# A nanobody against a family 2 glycosyl transferase

The surface this nanobody covers combines hydrophobic strands, a helix bearing charged side chains, and loops rich in asparagine. It belongs to a family 2 glycosyl transferase, and the target sequence may represent just one domain. Nothing here has been measured: all structures and effects on binding are a model's predictions.

Target: MSLDNLVSVIIPTYNSEKTIGICLESIKNQTYKNIEIIVVDKFSNDNTVEIAKKYTDKVFVINAKEM

Starting nanobody: QVQLVESGGGLVQPGGSLRLSCAASGSIFSRNVMGWYRQAPGKQRELVAHIDSDGDTNYADSVKGRFTISRDNAKNTVYLQMNSLKPEDTAVYYCNEWPSVDFPYIPPSAGSEDSWGQGTQVTVSS

Co-folded model of the target and the binder:
């Protein structure tokens, strides 16, 4: 009997619309499958959050002063 | 469960103004980051503006200086004042909210569901 522990991968983001898709795609392609992706966005003004939502529903936008 | 209702869209000539409203219900609105988004036909939804719980704002480059986001926590409402409208601003406008989290604690259900409303149509045409 084996137990696969959940691994939470926390990704802080800020104005990363050009790179976030590549980053999250590489995480999804890992051989260890019991993973949740959590994106904590630091109040971006580009499309970072909309792109991140294609890969996970755990996307959070925090206050500007909580960096 | 939070429900968001957008209103205030319409047809306006270039250079005109509109004010959008987004009423939220059933949430701790004052603690959340609120945002306006838009989706034009054949395009992906894009960020227009955010306002955080302290009232700090951020804008997409394409709308800076023309649009103003504001919030009224007593009415659980966020607004978008749109001035100097251009044909490229034509889109369906949506609001959304981002629940606050007590980092490092992130509840399992937080942020798990999109709660987009039907949006409000803005058309800028001569």
């Amino acid at each position: 009997m084996s137990l696969d522990n959940l691994v939470s991968v926390i990704i802080p983001t800020y104005n990363s619309e050009k790179t976030i898709g590549i980053c999250l795609e590489s995480i999804k392609n890992q051989t260890y499958k019991n993973i949740e992706i959590i994106v904590v966005d630091k109040f971006s003004n580009d499309n970072t959050v909309e792109i991140a939502k294609k890969y996970t529903d755990k996307v959070f936008v925090i206050n500007a002063k909580e960096m | 469960q939070v429900q968001l209702v957008e209103s205030g869209g319409g047809l306006v000539q270039p250079g005109g103004s509109l004010r959008l409203s987004c009423a939220a219900s059933g949430s701790i609105f004052s603690r959340n980051v609120m945002g306006w988004y838009r989706q034009a036909p054949g395009k992906q939804r894009e960020l227009v503006a955010h306002i955080d719980s302290d009232g700090d704002t951020n804008y997409a480059d394409s709308v800076k200086g023309r649009f103003t986001i504001s919030r009224d926590n007593a009415k659980n409402t966020v607004y978008l004042q749109m001035n100097s409208l251009k044909p490229e601003d034509t889109a369906v406008y949506y609001c959304n909210e981002w629940p606050s989290v007590d980092f490092p604690y992130i509840p399992p259900s937080a942020g798990s569901e999109d709660s987009w409303g039907q949006g409000t149509q803005v058309t800028v045409s001569s």

Numbering runs sequentially along each chain, without an antibody scheme. Every swap is in the binder, and each mutant is compared with the parent sequence, meaning the best design so far.

## The CDR3 face and the base of CDR2

Predicted binding to the target under I106D is severely impaired. In CDR3, the binder's Ile106 rests against the target's Ile38 and Phe60, whereas the mutant cannot be placed reliably. A carboxylate would give up water there without finding a polar partner, which probably explains the loss.

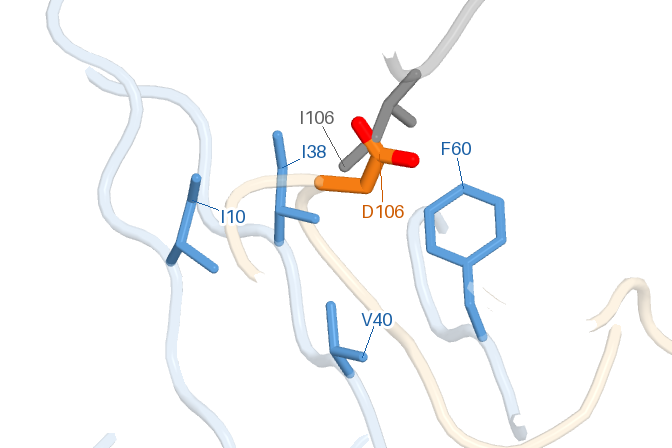
I106D laid onto the parent's pose near target Ile38 and Phe60, with the old side chain gray, the new one orange and target residues blue. In every panel, a dashed line is a polar contact in that particular model; the text goes by what most predictions agree on, which may be fewer bonds.

With P108I, the computed affinity stays about where it was. Proline and isoleucine both hydrogen-bond to the target's Lys58 through the backbone, a contact that needs no particular side chain. The binder's Asn58 adds a bond to the backbone of target Ser44, to no evident benefit, and the parent sequence stands.

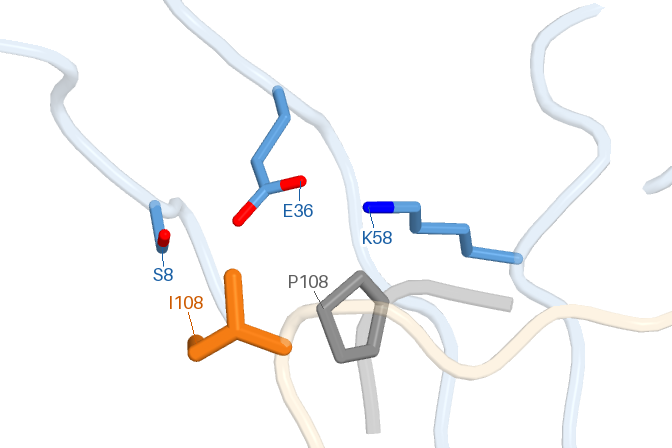
P108I with target Ser8, Glu36 and Lys58.

With V101A in place, the binder is predicted to underperform the parent sequence. Its Val101, also in CDR3, lies against the target's Phe60. The mutant has no dependable pose, but a lone methyl group plausibly covers too little of that ring.

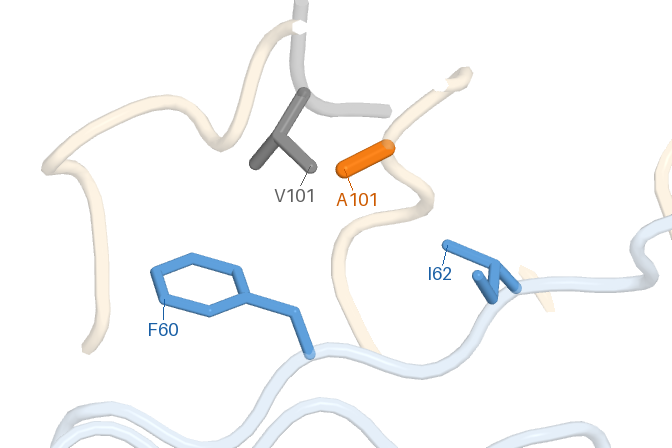
V101A beside target Phe60 and Ile62.

Mutant I51N shows a loss in modelled affinity. The binder's Ile51, in CDR2, only grazes the target's Phe43, and no convincing complex emerges with asparagine. This position usually faces a nanobody's core, so a polar amide may unsettle the loop's support.

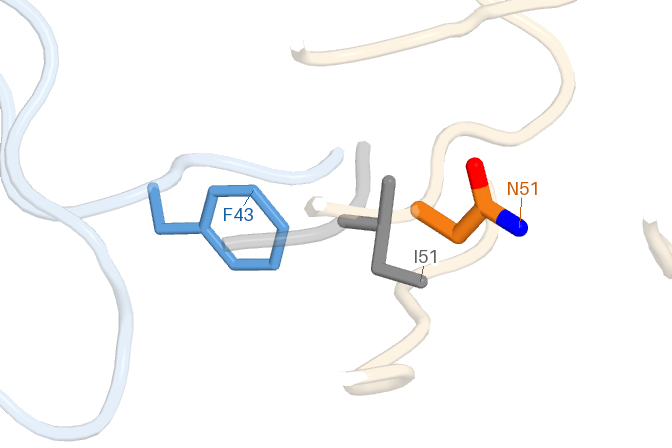
I51N near target Phe43.

For predicted binding, I106P is detrimental. Its pose is uncertain, leaving no clear replacement for isoleucine's contacts with target Ile38 and Phe60. Proline is nonpolar but short, and it constrains the backbone, so this site seems to ask for reach or a suitable loop shape as well as hydrophobicity.

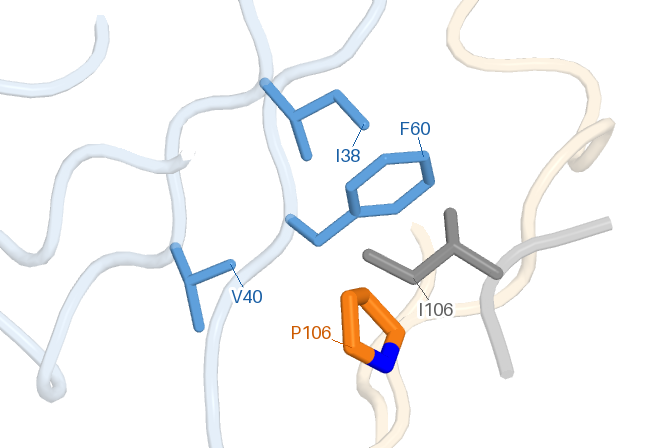
I106P facing target Ile38, Val40 and Phe60.

## CDR1 and the length of CDR3

Modelled binding under S112Q is improved. The binder's Ser112 merely brushes the target's Asp57, and glutamine finds no lasting partner. Binder Asn58 bonds to the backbone of target Ser44, but it also did so under P108I without a gain, so the contacts leave this result unexplained. S112Q joins the parent sequence.

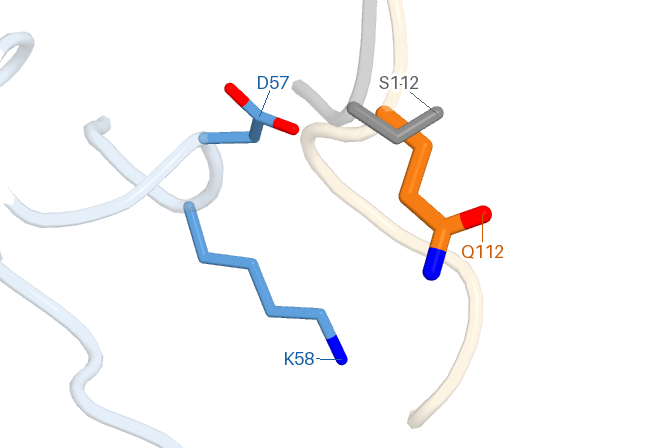
S112Q near target Asp57 and Lys58.

With V33I, V101I, I106V and G111L together, predicted affinity falls steeply. In the parent, CDR1's Val33 meets target Phe43, Val61 and Ile62, while binder Val101, Ile106 and, faintly, Gly111 surround target Phe60. The mutant yields no trustworthy pose. Resizing several nonpolar side chains at once may spoil their fit, but no single swap can be blamed.

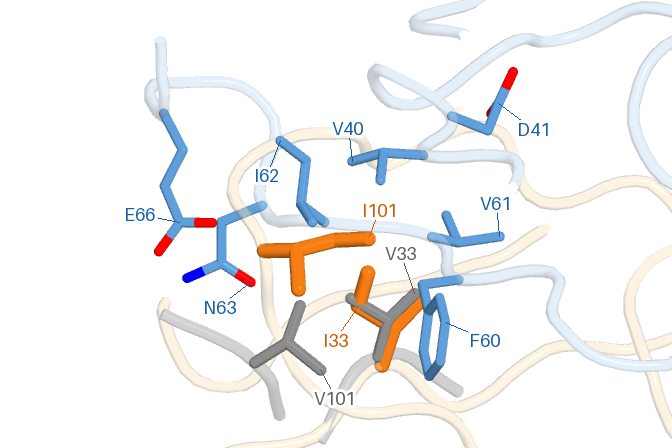
V33I and V101I laid onto the parent's pose, near target Phe60, Val61 and Ile62.

With P108I in place, now alongside Gln112, the binder is expected to bind less well than the parent sequence. Ile108 keeps the backbone bond to target Lys58 and reaches target Ile38. Binder Ile106 picks up target Val40, while binder Val33 leaves target Ile62. These shifts do not clearly explain the loss, and the earlier neutral result suggests that context matters.

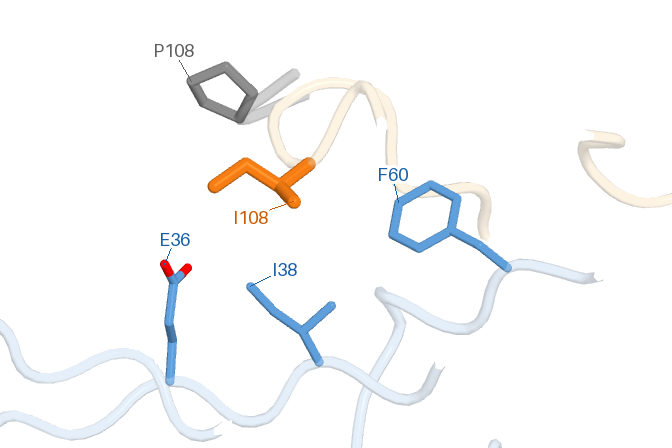
P108I near target Glu36, Ile38 and Phe60, with the old binder laid onto the new pose.

## Between the helix and the strands

The mutant combining Y59S, W98R, P108I and G111L shows a gain in computed affinity. The binder's Trp98 lies across target Val49, Lys53, Val59 and Val61. Arg98 keeps the Val61 contact and forms a salt bridge with the helix's Glu50, putting both its hydrocarbon stem and its charged tip to use. Binder Leu111 covers target Phe60, which glycine hardly reached. Binder Ser59 retains tyrosine's backbone bond to target Asn45, and Ile108 has no stable contact.

Elsewhere, binder Arg45 no longer sits near the like charge of target Lys53, and binder Asp54, Asp61 and Ser100 engage target Lys65, Asn45 and Asn63, respectively. Binder Val33 loses target Val61 and Ile62. The credit cannot be divided among the swaps, and all four are carried forward.

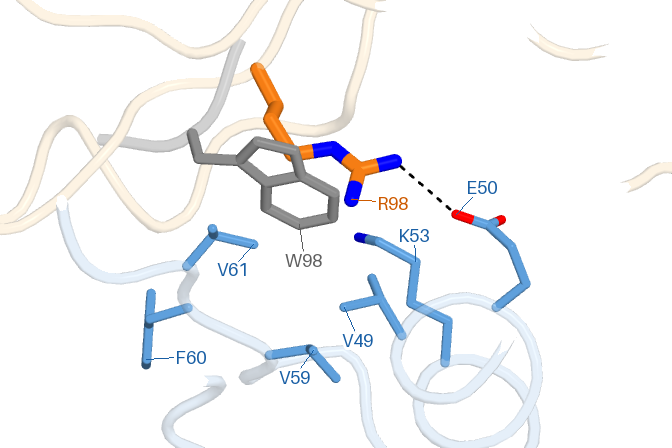
W98R among target Val49, Glu50, Lys53 and Val61.

For predicted binding, V33I alone is beneficial. In this parent, the binder's Val33 only skims the target's Phe43, while isoleucine settles against both Phe43 and Val61. Its extra carbon probably fills a small gap. The swap is kept, a reminder that belonging to an unsuccessful combination says little about an individual change.

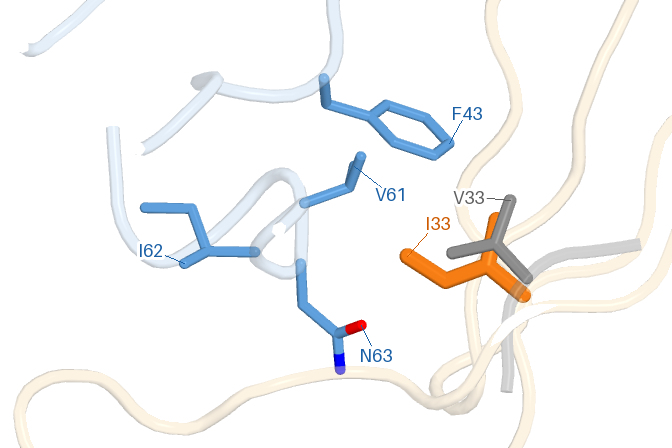
V33I beside target Phe43 and Val61.

Computed binding under E113K is essentially preserved. Neither side chain at this CDR3 position holds on to the target, which may be why reversing the charge matters so little. Other changes appear to balance: binder Arg31 pairs with target Glu66 and binder Asp56 meets target Lys65, but binder Asp54 nears Glu66's like charge and binder Arg98 leaves target Val61. Glu113 stays.

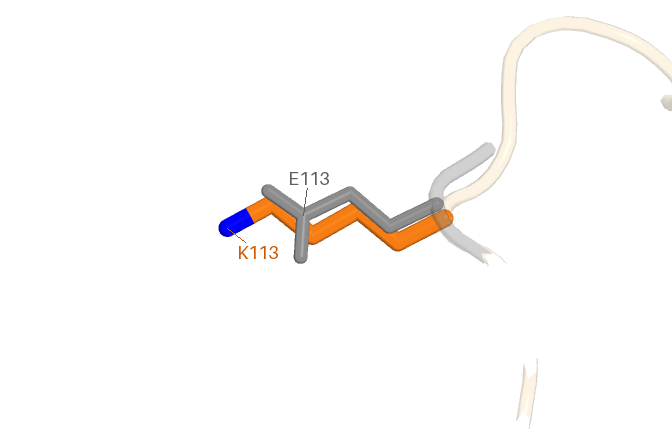
E113K, with no target residue close enough to draw.

With V101D, predicted affinity drops sharply. The binder's Val101 now both touches target Phe60 and makes a backbone-to-backbone hydrogen bond with target Val61. The aspartate mutant has no reliable placement. Together with the alanine result, this suggests the site needs nonpolar bulk and tolerates charge poorly.

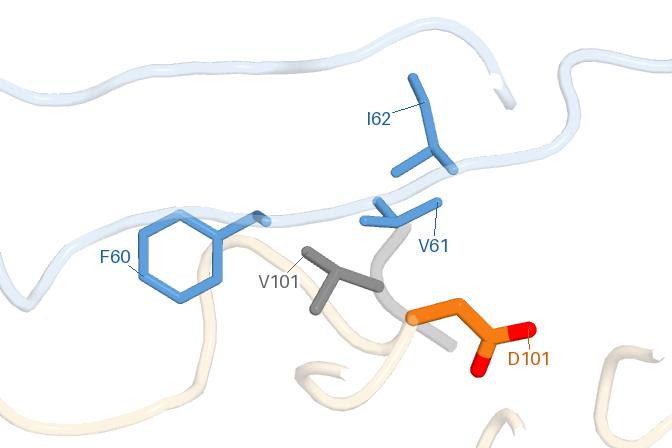
V101D against target Phe60, Val61 and Ile62.

## Around the target's Phe43 and Asn63

With D52Q in place, the binder is predicted to fall far short of the parent sequence. Both residues at this CDR2 position contact target Phe43 and Asn63, but glutamine bonds to the backbone of target Ile62 instead of Ala64. Binder Ser53 and Ser100 lose their bonds to Asn63, and binder Asp56 leaves Ala64. The longer, uncharged side chain seems to disrupt a closely spaced network, which new contact between binder Val101 and Ile62 does not offset.

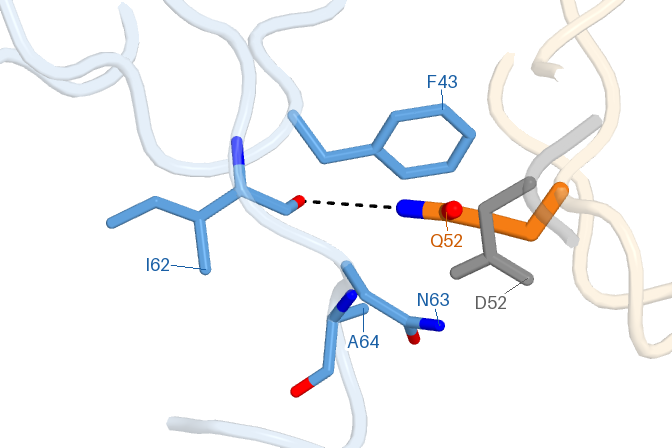
D52Q among target Phe43, Ile62, Asn63 and Ala64.

Mutant N58Y suffers a large loss in modelled affinity. The binder's Asn58 nestles against target Phe43 and Asn45 and hydrogen-bonds to the Phe43 backbone. With tyrosine, the complex is too uncertain to read. The ring is probably too bulky and unable to reproduce the amide's bond.

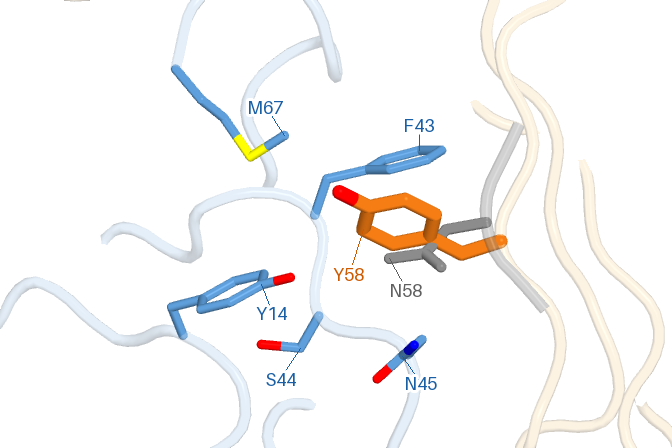
N58Y near target Phe43, Ser44 and Asn45.

For computed binding, I33M is detrimental. Methionine touches the same target residues as isoleucine, Phe43 and Val61. CDR3 adjusts, with binder Val101 and Asp102 gaining bonds to target Asn63 while binder Phe103 leaves target Ile10. The contacts give no clear cause, though flexible methionine may fill the space less snugly than branched isoleucine.

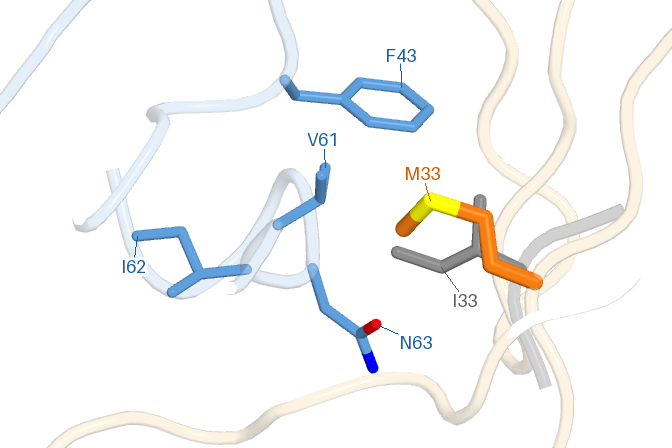
I33M beside target Phe43 and Val61.

## Across CDR2 and CDR3

Predicted binding under R98Y, V101D, I106L and L111F together is greatly impaired. Binder Tyr98 contacts target Val49 and Val61 but gives up arginine's salt bridge to Glu50. Binder Asp101 loses the Phe60 contact and the backbone bond to Val61. Leu106 stays on the target's Phe60, while Phe111 moves from it to target Lys58.

Binder Asp52 and Asp56 gain salt bridges to target Lys65, but hydrogen bonds elsewhere disappear, including binder Tyr37's to target Glu50. V101D was very damaging alone and could account for the result, so the other swaps cannot be judged.

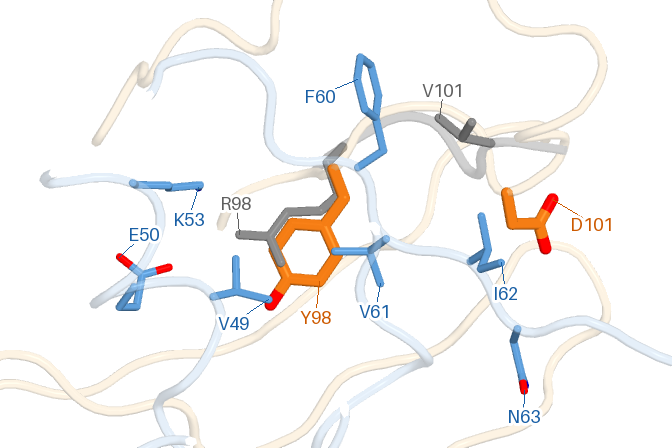
R98Y and V101D near target Val49, Glu50, Phe60 and Val61.

With S53L, the expected affinity falls. The binder's Ser53 hydrogen-bonds to the target's Asn63, whereas leucine can only lean against it, and neighbouring Asp54 loses its bond to Asn63 too. Nonpolar contact appears to be a poor substitute beside this amide.

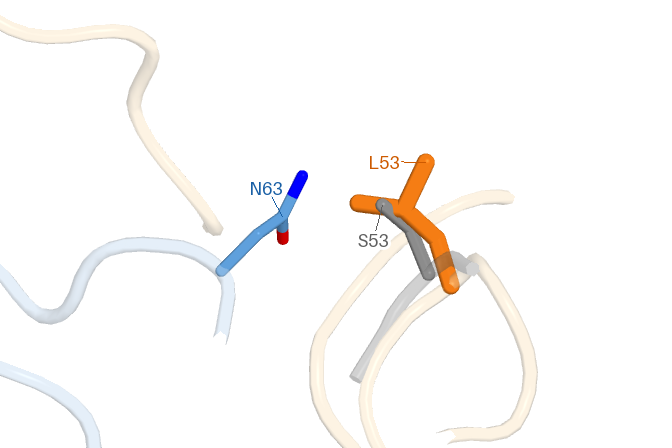
S53L next to target Asn63.

With D54G, R98K, V101T and D114N in place, the binder is predicted to trail the parent sequence by a wide margin. In the parent, binder Asp54, Arg98 and Asp114 form salt bridges with target Lys65, Glu50 and Lys53, respectively, and binder Val101 sits on target Phe60. No credible pose is found for the mutant. Removing the acids, altering the basic group and making position 101 more polar could each contribute.

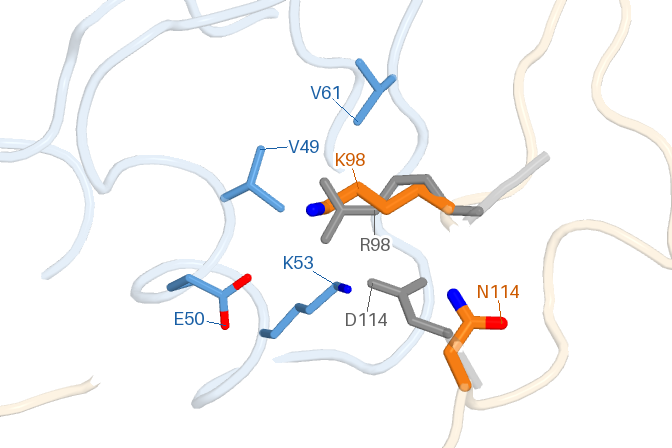
R98K and D114N near target Val49, Glu50, Lys53 and Val61.

Mutant S59D shows no appreciable change in computed affinity. Aspartate keeps serine's backbone bond to the target's Asn45, the same bond tyrosine made at the start, so the side chain here seems to matter little. Ser59 is retained.

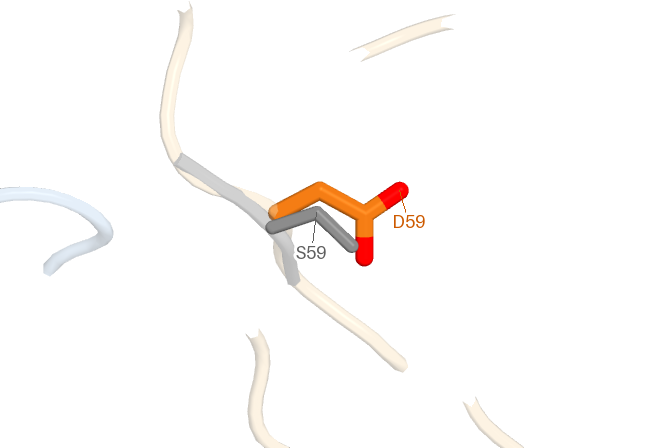
S59D, with no target residue near enough to be shown.

## What this target wants from a binder

The best design carries V33I, Y59S, W98R, P108I, G111L and S112Q. It is predicted to bind far better than the starting nanobody, although confidence in its modelled interface is only moderate.

Final nanobody: QVQLVESGGGLVQPGGSLRLSCAASGSIFSRNIMGWYRQAPGKQRELVAHIDSDGDTNSADSVKGRFTISRDNAKNTVYLQMNSLKPEDTAVYYCNERPSVDFPYIPISALQEDSWGQGTQVTVSS

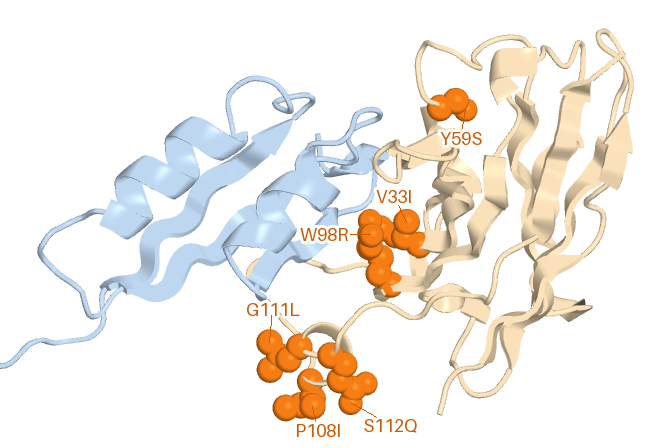
The final complex, with the target pale blue, the binder pale orange and side chains that differ from the start as orange spheres.

The predictions favor well-fitted nonpolar side chains over the target's hydrophobic patch: binder Val101 and Ile106 on Phe60, and binder Ile33 on Phe43 and Val61. Around the target's loops they favor compact polar residues, with binder Asp52 and Asn58 bonding to backbone and Ser53 to the target's Asn63.

The best design also places Leu111 on target Phe60 and pairs Arg98, Asp54 and Asp114 with target Glu50, Lys65 and Lys53, though none of these was tested alone. Binder positions 59 and 113 look tolerant, position 108 depends on context, and Gln112 helps for reasons the contacts do not reveal.

The predictions argue against aspartate at binder positions 101 and 106, alanine at 101, proline at 106, methionine at 33 and asparagine at 51. They also disfavor larger replacements for the short polar side chains at 52, 53 and 58.